# Side-chain substitutions in a nanobody against integrase

A leucine on one helix of the target, integrase, is the meeting point for contacts from the starting nanobody's framework and from its CDR2 and CDR3 binding loops.

Target sequence, which may represent a single domain: MHAEVPTIPPVINVDAELDHWRRQHADGALPHNSFGSYVPWIKFACDSLITQPRASNAQRDEMFQTQYALQIMPRLSESQAREFVDRCWQHVYQTSPVRLQDAPRLRA

Starting nanobody: EVQLLESGGGEVQPGGSLRLSCAASGFSVGENILSWYRQAPGKQREWVSTIFPDGILKYAESVKGRFTISRDNAKNTLYLQMSSLRAEDTAVYYCAKIEVVGLLGLLVVTSWGQGTLVTVKP

Backbone model:
């Protein structure tokens, strides 16, 4: 078997990600800011994975730096935005259908 | 084919000035988002400045008041005028073309120049 790592992009449902983070925000799991302050970063995390699914960590860092630098009206600090984007990226991968082995269908 | 060719790098004393140029081909500089980035040895490449098609300019806090981005549409060339140079400005400087992509306006560098070295002597 060839040892090439499969690079299957995550299947991304932007509406589901928005709903997830809306619930997290309503539950008080995000630092104090309006939910609207997080929406651009949820969308950025999804869009970056959709358009650049094989980006390296260095490339993702650069994409984030660019997006943060060029926003019109910052509502989160750079560290707050980056910490949140990291959480968004992680959540997308954890809920991807590519992870079917990690969520077996069991009958109780 | 999109190409970006930087020039104007060199050695300079602290407090000195230098003008970088980026000759573009395959697109119009006046109709595109163009940026300068820089990379110091051993560090991640960092954003420096951007000029938008409508003429809005943005600068990293570390260079505000010292660097000026501009363009000459007739020559299809982007410029970075650097003044009051400091040791921490030593880096390879890159010209970059940014495109708006994705569902919600994701900003992506789609083309990089080869870079031009700026060395500010200690």
């Amino acid at each position: 078997m060839h040892a090439e790592v499969p690079t299957i992009p995550p299947v991304i449902n932007v509406d589901a990600e928005l709903d997830h983070w809306r619930r997290q925000h309503a539950d008080g799991a995000l630092p104090h800011n309006s939910f609207g302050s997080y929406v651009p970063w949820i969308k950025f995390a999804c869009d970056s994975l959709i358009t650049q699914p094989r980006a390296s960590n260095a490339q993702r860092d650069e994409m984030f730096q660019t997006q943060y630098a060029l926003q019109i009206m910052p509502r989160l600090s750079e560290s707050q935005a980056r910490e949140f984007v990291d959480r968004c990226w992680q959540h997308v991968y954890q809920t991807s259908p590519v992870r079917l082995q990690d969520a077996p269908r069991l009958r109780a | 084919e999109v190409q970006l060719l930087e020039s104007g790098g060199g050695e300079v004393q602290p407090g000195g000035s230098l003008r970088l140029s980026c000759a573009a081909s395959g697109f119009s500089v006046g109709e595109n988002i163009l940026s300068w980035y820089r990379q110091a040895p051993g560090k991640q490449r960092e954003w420096v400045s951007t000029i938008f098609p409508d003429g809005i300019l943005k600068y990293a806090e570390s260079v505000k008041g010292r660097f000026t981005i501009s363009r000459d549409n007739a020559k299809n060339t982007l410029y970075l005028q650097m003044s009051s140079l400091r040791a921490e400005d030593t880096a390879v400087y890159y010209c970059a073309k940014i495109e708006v992509v994705g569902l919600l306006g994701l900003l992506v560098v789609t083309s990089w120049g080869q870079g031009t070295l700026v060395t500010v002597k200690p």

Residues are numbered sequentially along each chain, not by an antibody scheme. All structures and binding effects described here are computed, and none was measured in an experiment.

That leucine is target L70, and binder W47, T50, F52, K58 and L107 gather around it. Nearby, framework Y37 hydrogen-bonds to target T66, and framework R45 forms a salt bridge with target E62. CDR3 also lies against the helix carrying target K43, F44 and D47. Each step makes one substitution in the binder and compares the result with the reference, meaning the best design so far.

Step 1. With G105→Y in CDR3, predicted affinity decreases sharply. Glycine and tyrosine both only graze target D47 and Q67, while neighbouring binder L106 loses its packing on target S48. The ring adds no real contact, and the loop may need glycine's small size or backbone freedom here.

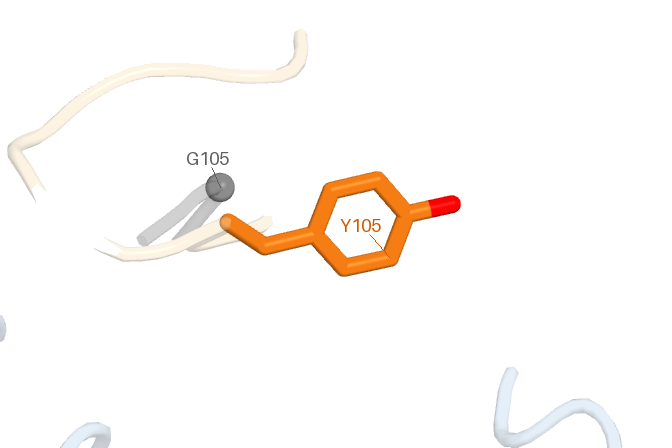
G105→Y, with the old residue in gray and the new in orange; target residues, blue in other close-ups, are too distant to be drawn. Throughout, dashed lines are the polar contacts of just the one model drawn; the discussion ignores those that don't recur across predictions.

Step 2. T50→I in CDR2 underperforms the reference in silico by a wide margin. Threonine rests against target L70, whereas the isoleucine variant cannot be placed reliably on the target. A more hydrophobic side chain might seem a good partner for leucine, but the added bulk or the missing hydroxyl may disturb the fit.

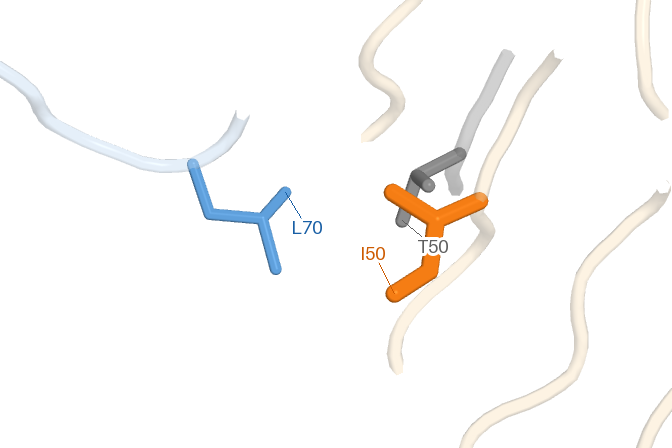
T50→I, shown with target L70.

Step 3. V101→T in CDR3 ranks about the same as the reference and is not kept. Valine only brushes target T51, and threonine only brushes target D47. The two are similar in shape, and with so little contact their difference in polarity probably matters little.

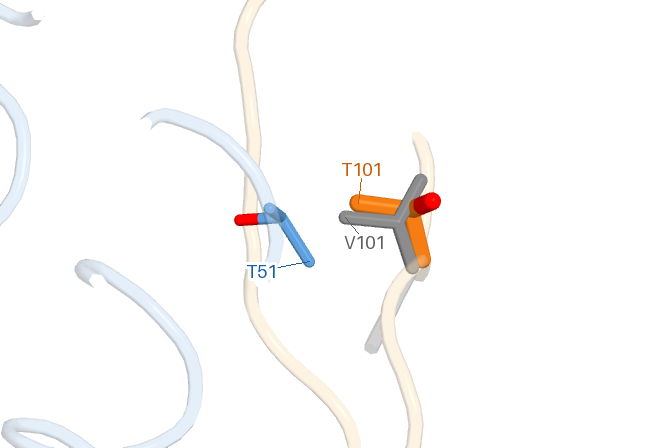
V101→T near target T51.

Step 4. The K58→G variant, altered in CDR2, is expected to be a much weaker binder. Lysine lies against target L70 and hydrogen-bonds to the backbone of target Q71; with glycine, no dependable binding mode emerges. Lysine offers a hydrocarbon stem and a polar tip, and losing both at once plausibly explains the drop.

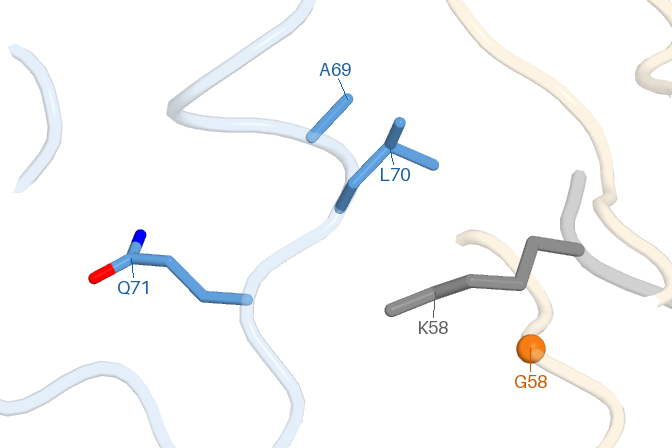
K58→G beside target A69, L70 and Q71.

Step 5. L104→D in CDR3 ranks far worse. Leucine packs against target K43 while its backbone hydrogen-bonds to target D47, and the aspartate variant has no trustworthy modelled position. Although aspartate could in principle pair with the lysine, repulsion from target D47 and the loss of nonpolar surface may count for more.

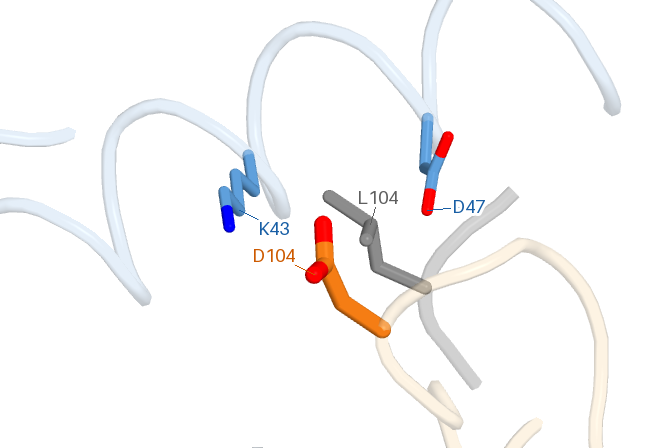
L104→D laid onto the reference pose, with target K43 and D47.

Step 6. With L107→F in CDR3, predicted affinity increases, and this variant becomes the reference. Like leucine, phenylalanine contacts target Q67 and L70 and makes a backbone hydrogen bond to Q67. Around it, binder I98 now reaches target L70 and binder G105 gains a backbone hydrogen bond to target Q67, although binder L103 loses its bond to target D47. The broader ring seems to fill the same site more fully and reseat the loop.

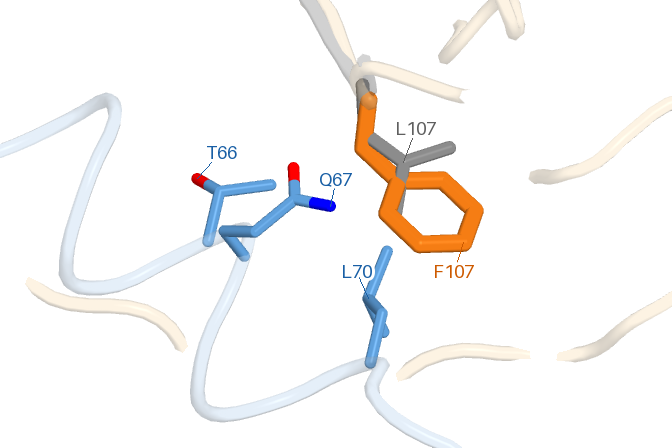
L107→F with target T66, Q67 and L70.

Step 7. I56→S in CDR2 leaves predicted affinity essentially unchanged, so isoleucine stays. Neither residue keeps up a contact with the target, which is probably why a large shift in size and polarity is tolerated.

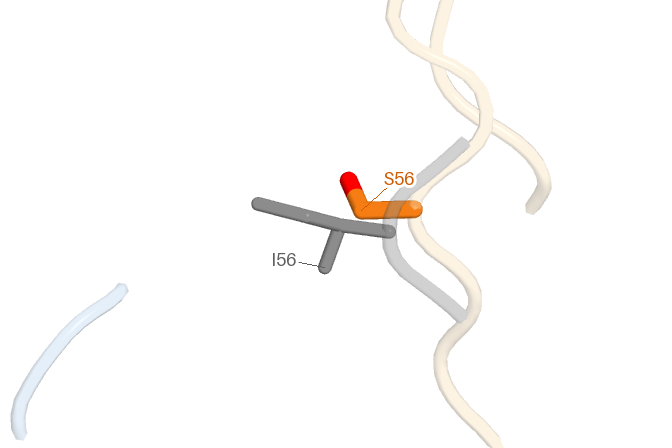
I56→S, with no target residue near enough to be drawn.

Step 8. F107→D in CDR3 heavily underperforms in silico. The ring that lay against target Q67 and L70 is gone, and the variant finds no convincing pose. A short, charged side chain is costly to remove from water and is likely a poor partner for the target's leucine.

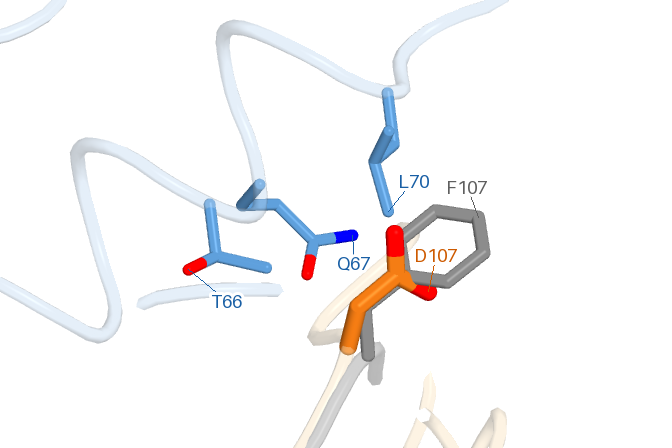
F107→D superimposed on the reference pose, with target T66, Q67 and L70.

Step 9. F107→W ranks worse than the reference. Tryptophan preserves the packing on target Q67 and L70 and the backbone bond to Q67. Binder Q44 gains contact with target D61 and binder G105 a backbone bond to target D47, but binder L106 parts from target M63. The double ring may be large enough to displace its neighbours, a reminder that added contacts need not mean a better fit.

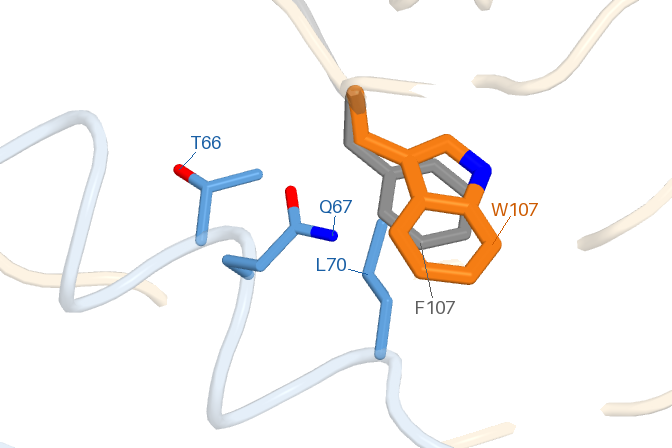
F107→W alongside target T66, Q67 and L70.

Step 10. For T50→F in CDR2, predicted affinity decreases steeply. Phenylalanine touches target A69 as well as L70, but binder K58 no longer packs against that leucine, and binder G105 loses its backbone bond to target Q67. Together with the isoleucine result, this suggests that position 50 has little room for anything larger than threonine.

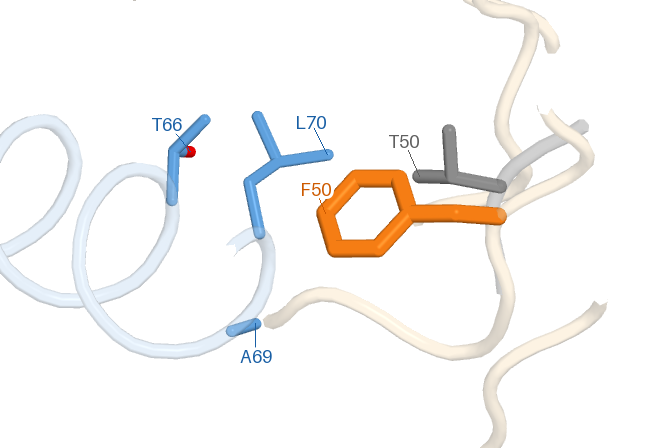
T50→F with target T66, A69 and L70.

Step 11. V108→L in CDR3 outperforms the reference in silico and is carried forward with F107. Valine scarcely reaches Q52, on a loop of the target, whereas leucine packs against it. The extra carbon probably closes a small gap; even a polar residue such as glutamine has methylene groups on which a nonpolar side chain can rest.

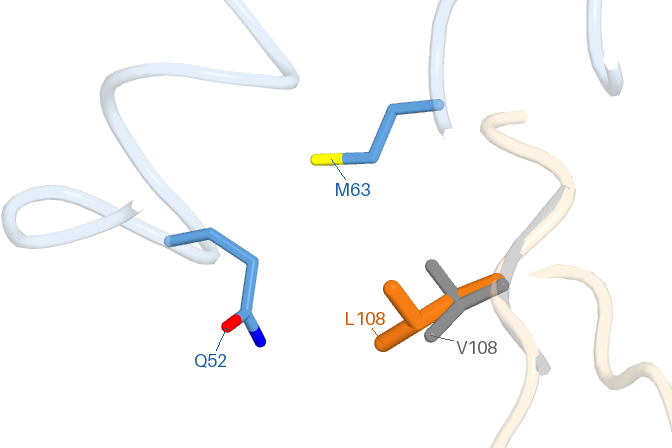
V108→L near target Q52 and M63.

Step 12. I98→W in CDR3 is expected to give a far weaker binder. Isoleucine contacts target L70 in the reference, but the tryptophan variant's placement is uncertain. That leucine is already closely surrounded by binder side chains, so crowding by the large indole ring is a reasonable guess.

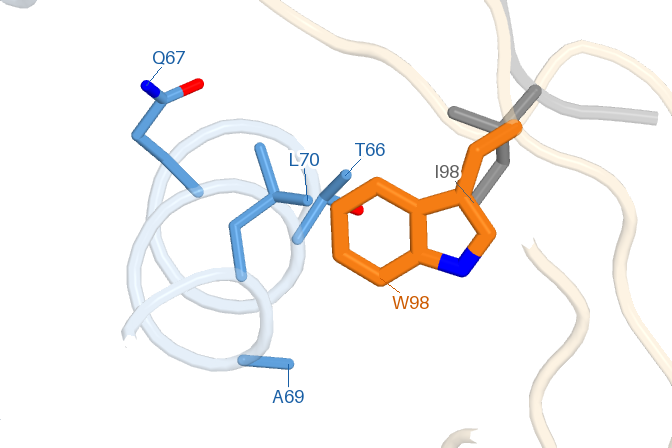
I98→W with target T66, Q67, A69 and L70.

Step 13. L106→H in CDR3 ranks roughly level with the reference, which keeps its leucine. Leucine sits against target F44, D47, T51 and M63; histidine trades M63 for target S48 and adds a hydrogen bond to T51. Elsewhere, binder R45 and L103 gain backbone bonds to target Q65 and D47 respectively, and binder L104 reaches target V14, while binder G105 loses its bond to target Q67. Gains and losses appear to cancel in this partly polar pocket.

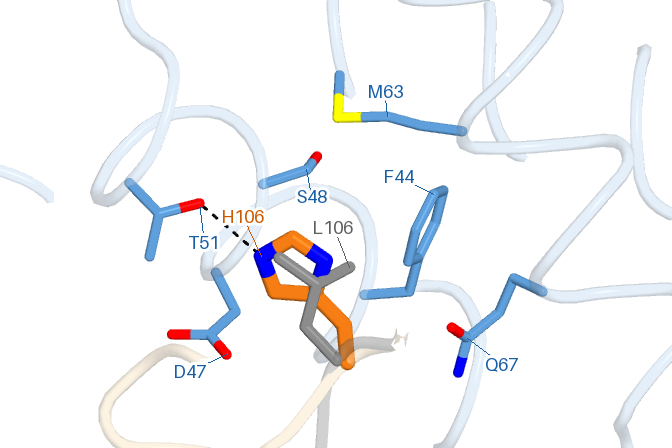
L106→H among target F44, D47, S48, T51, M63 and Q67.

Step 14. F107→D, now made in the reference carrying L108, ranks far worse. Once more the ring's packing on target Q67 and L70 gives way to a complex that cannot be modelled with confidence. The added contact at binder position 108 apparently cannot make up for it.

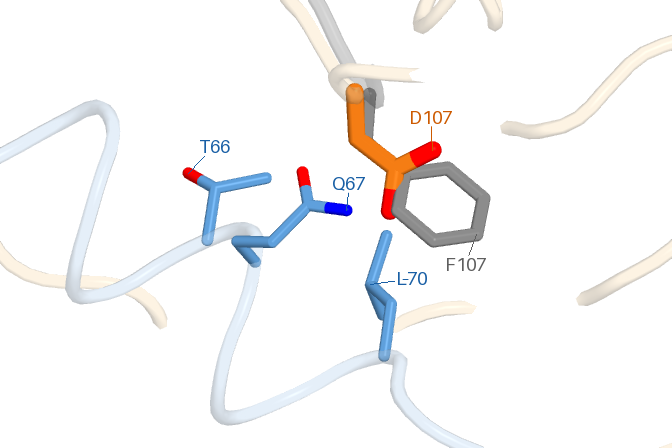
F107→D laid onto the current reference pose, with target T66, Q67 and L70.

Step 15. L106→N in CDR3 underperforms severely in silico. Asparagine stays against target F44 and D47 and hydrogen-bonds to the F44 backbone, but gives up target T51 and M63. Binder L103, L104 and G105 change contacts just as they do with histidine, so those shifts are unlikely to explain the drop. More probably, the pocket accepts some polarity but needs a side chain large enough to span it as far as target T51.

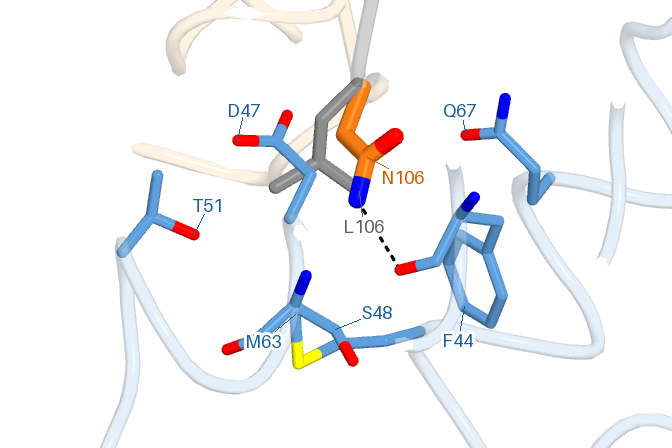
L106→N among target F44, D47, S48, T51, M63 and Q67.

Step 16. The L104→F variant, altered in CDR3, is expected to be a stronger binder and takes over as the reference. Phenylalanine retains leucine's packing on target K43 and D47 and its backbone bond to D47, and also extends to target V14. Binder L103 regains its backbone bond to target D47, and binder L108 now meets target M63. The ring plausibly links the valine to the lysine's hydrocarbon stem, steadying the loop.

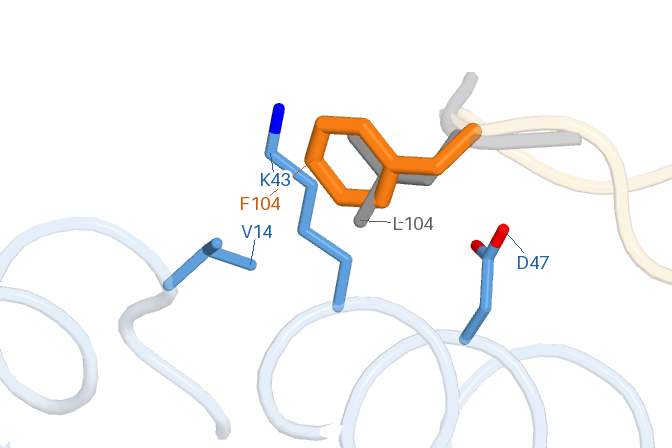
L104→F with target V14, K43 and D47.

Step 17. G102→Y in CDR3 brings a large decrease in predicted affinity. Glycine skims target D47 and T51, while tyrosine makes no lasting contact. Binder L103 loses its backbone bond to target D47, and binder L108 its packing on target M63. As at position 105, the loop may have to change shape to accommodate a bulky residue in place of glycine.

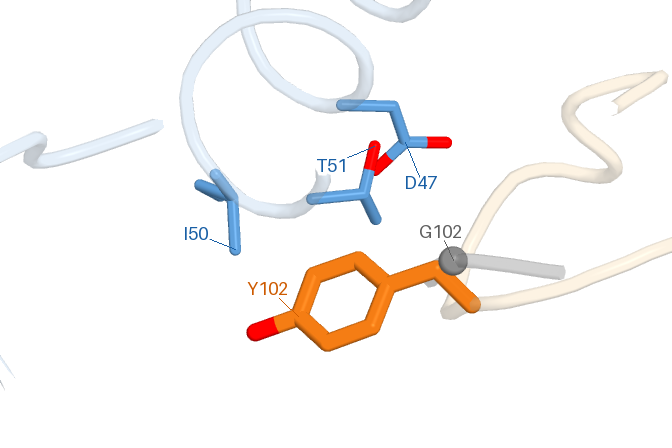
G102→Y near target D47, I50 and T51.

Step 18. F104→M in CDR3 underperforms the reference in silico. Methionine keeps the backbone bond to target D47 and the contact with K43, but its other packing moves from target V14 and D47 to P40 and F44. Binder L108 also loses target M63. A flexible chain seems to hold this part of the loop less well than a rigid, flat ring.

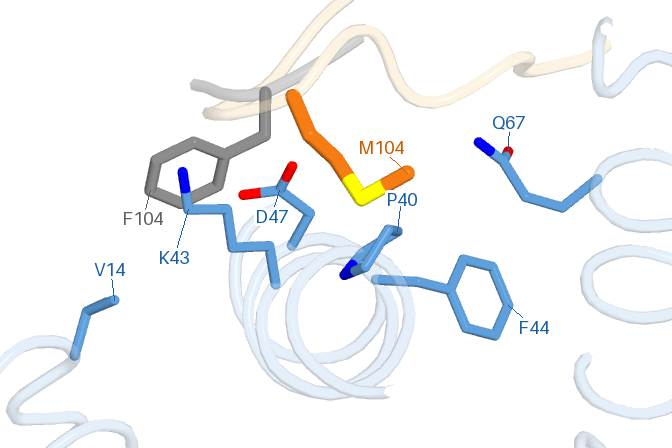
F104→M with target V14, P40, K43, F44, D47 and Q67.

Step 19. With L103→R in CDR3, predicted affinity holds about steady, and the substitution is not adopted. Both residues hydrogen-bond to target D47 through their backbone, and arginine forms no salt bridge with it in the model. A contact made by the main chain probably leaves the side chain fairly free to vary.

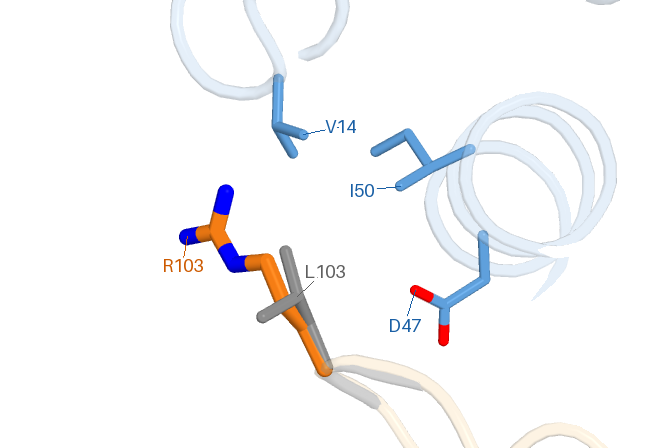
L103→R near target V14, D47 and I50.

The best design overall is the reference from step 16, which combines L107→F, V108→L and L104→F. It ranks far better than the starting nanobody, and its interface is predicted with confidence.

Final nanobody: EVQLLESGGGEVQPGGSLRLSCAASGFSVGENILSWYRQAPGKQREWVSTIFPDGILKYAESVKGRFTISRDNAKNTLYLQMSSLRAEDTAVYYCAKIEVVGLFGLFLVTSWGQGTLVTVKP

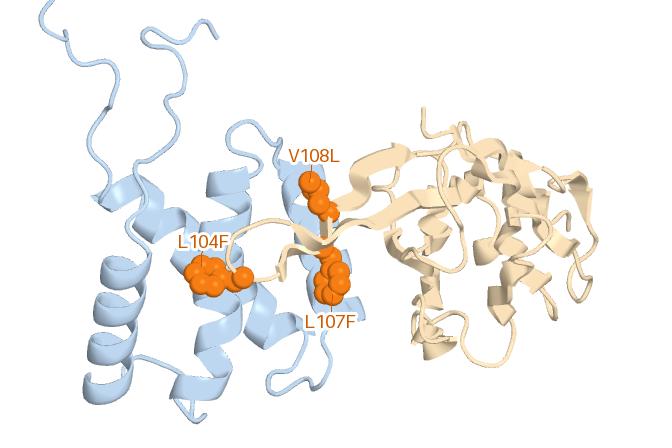
The whole final complex, with the target in pale blue, the binder in pale orange and the side chains that differ from the start as orange spheres.

Against this target, the predictions favor a CDR3 with well-sized nonpolar side chains. Phenylalanine is preferred at binder position 104, against target V14, K43 and D47, and at position 107, against target Q67 and L70. Leucine at 108 reaches target Q52 and M63, and position 106 calls for a residue that spans target F44 to T51, as leucine and histidine do. The loop's backbone supplies hydrogen bonds to target D47 and Q67.

Outside CDR3, the predictions favor keeping the small T50 and the long K58, which join binder W47 and F52 around target L70. Framework Y37 contacts target T66, and framework R45 and W112 contact target E62, although no step tests them. Binder positions 56, 101 and 103 each tolerate the one substitution tried.

The changes to avoid in the binder, according to the predictions, are aspartate at 104 or 107, extra bulk at 50 or 98, glycine at 58, asparagine at 106, and tyrosine in place of G102 or G105. Methionine at 104 and tryptophan at 107 carry smaller penalties, but both suggest that hydrophobic character helps most when the shape also fits the site.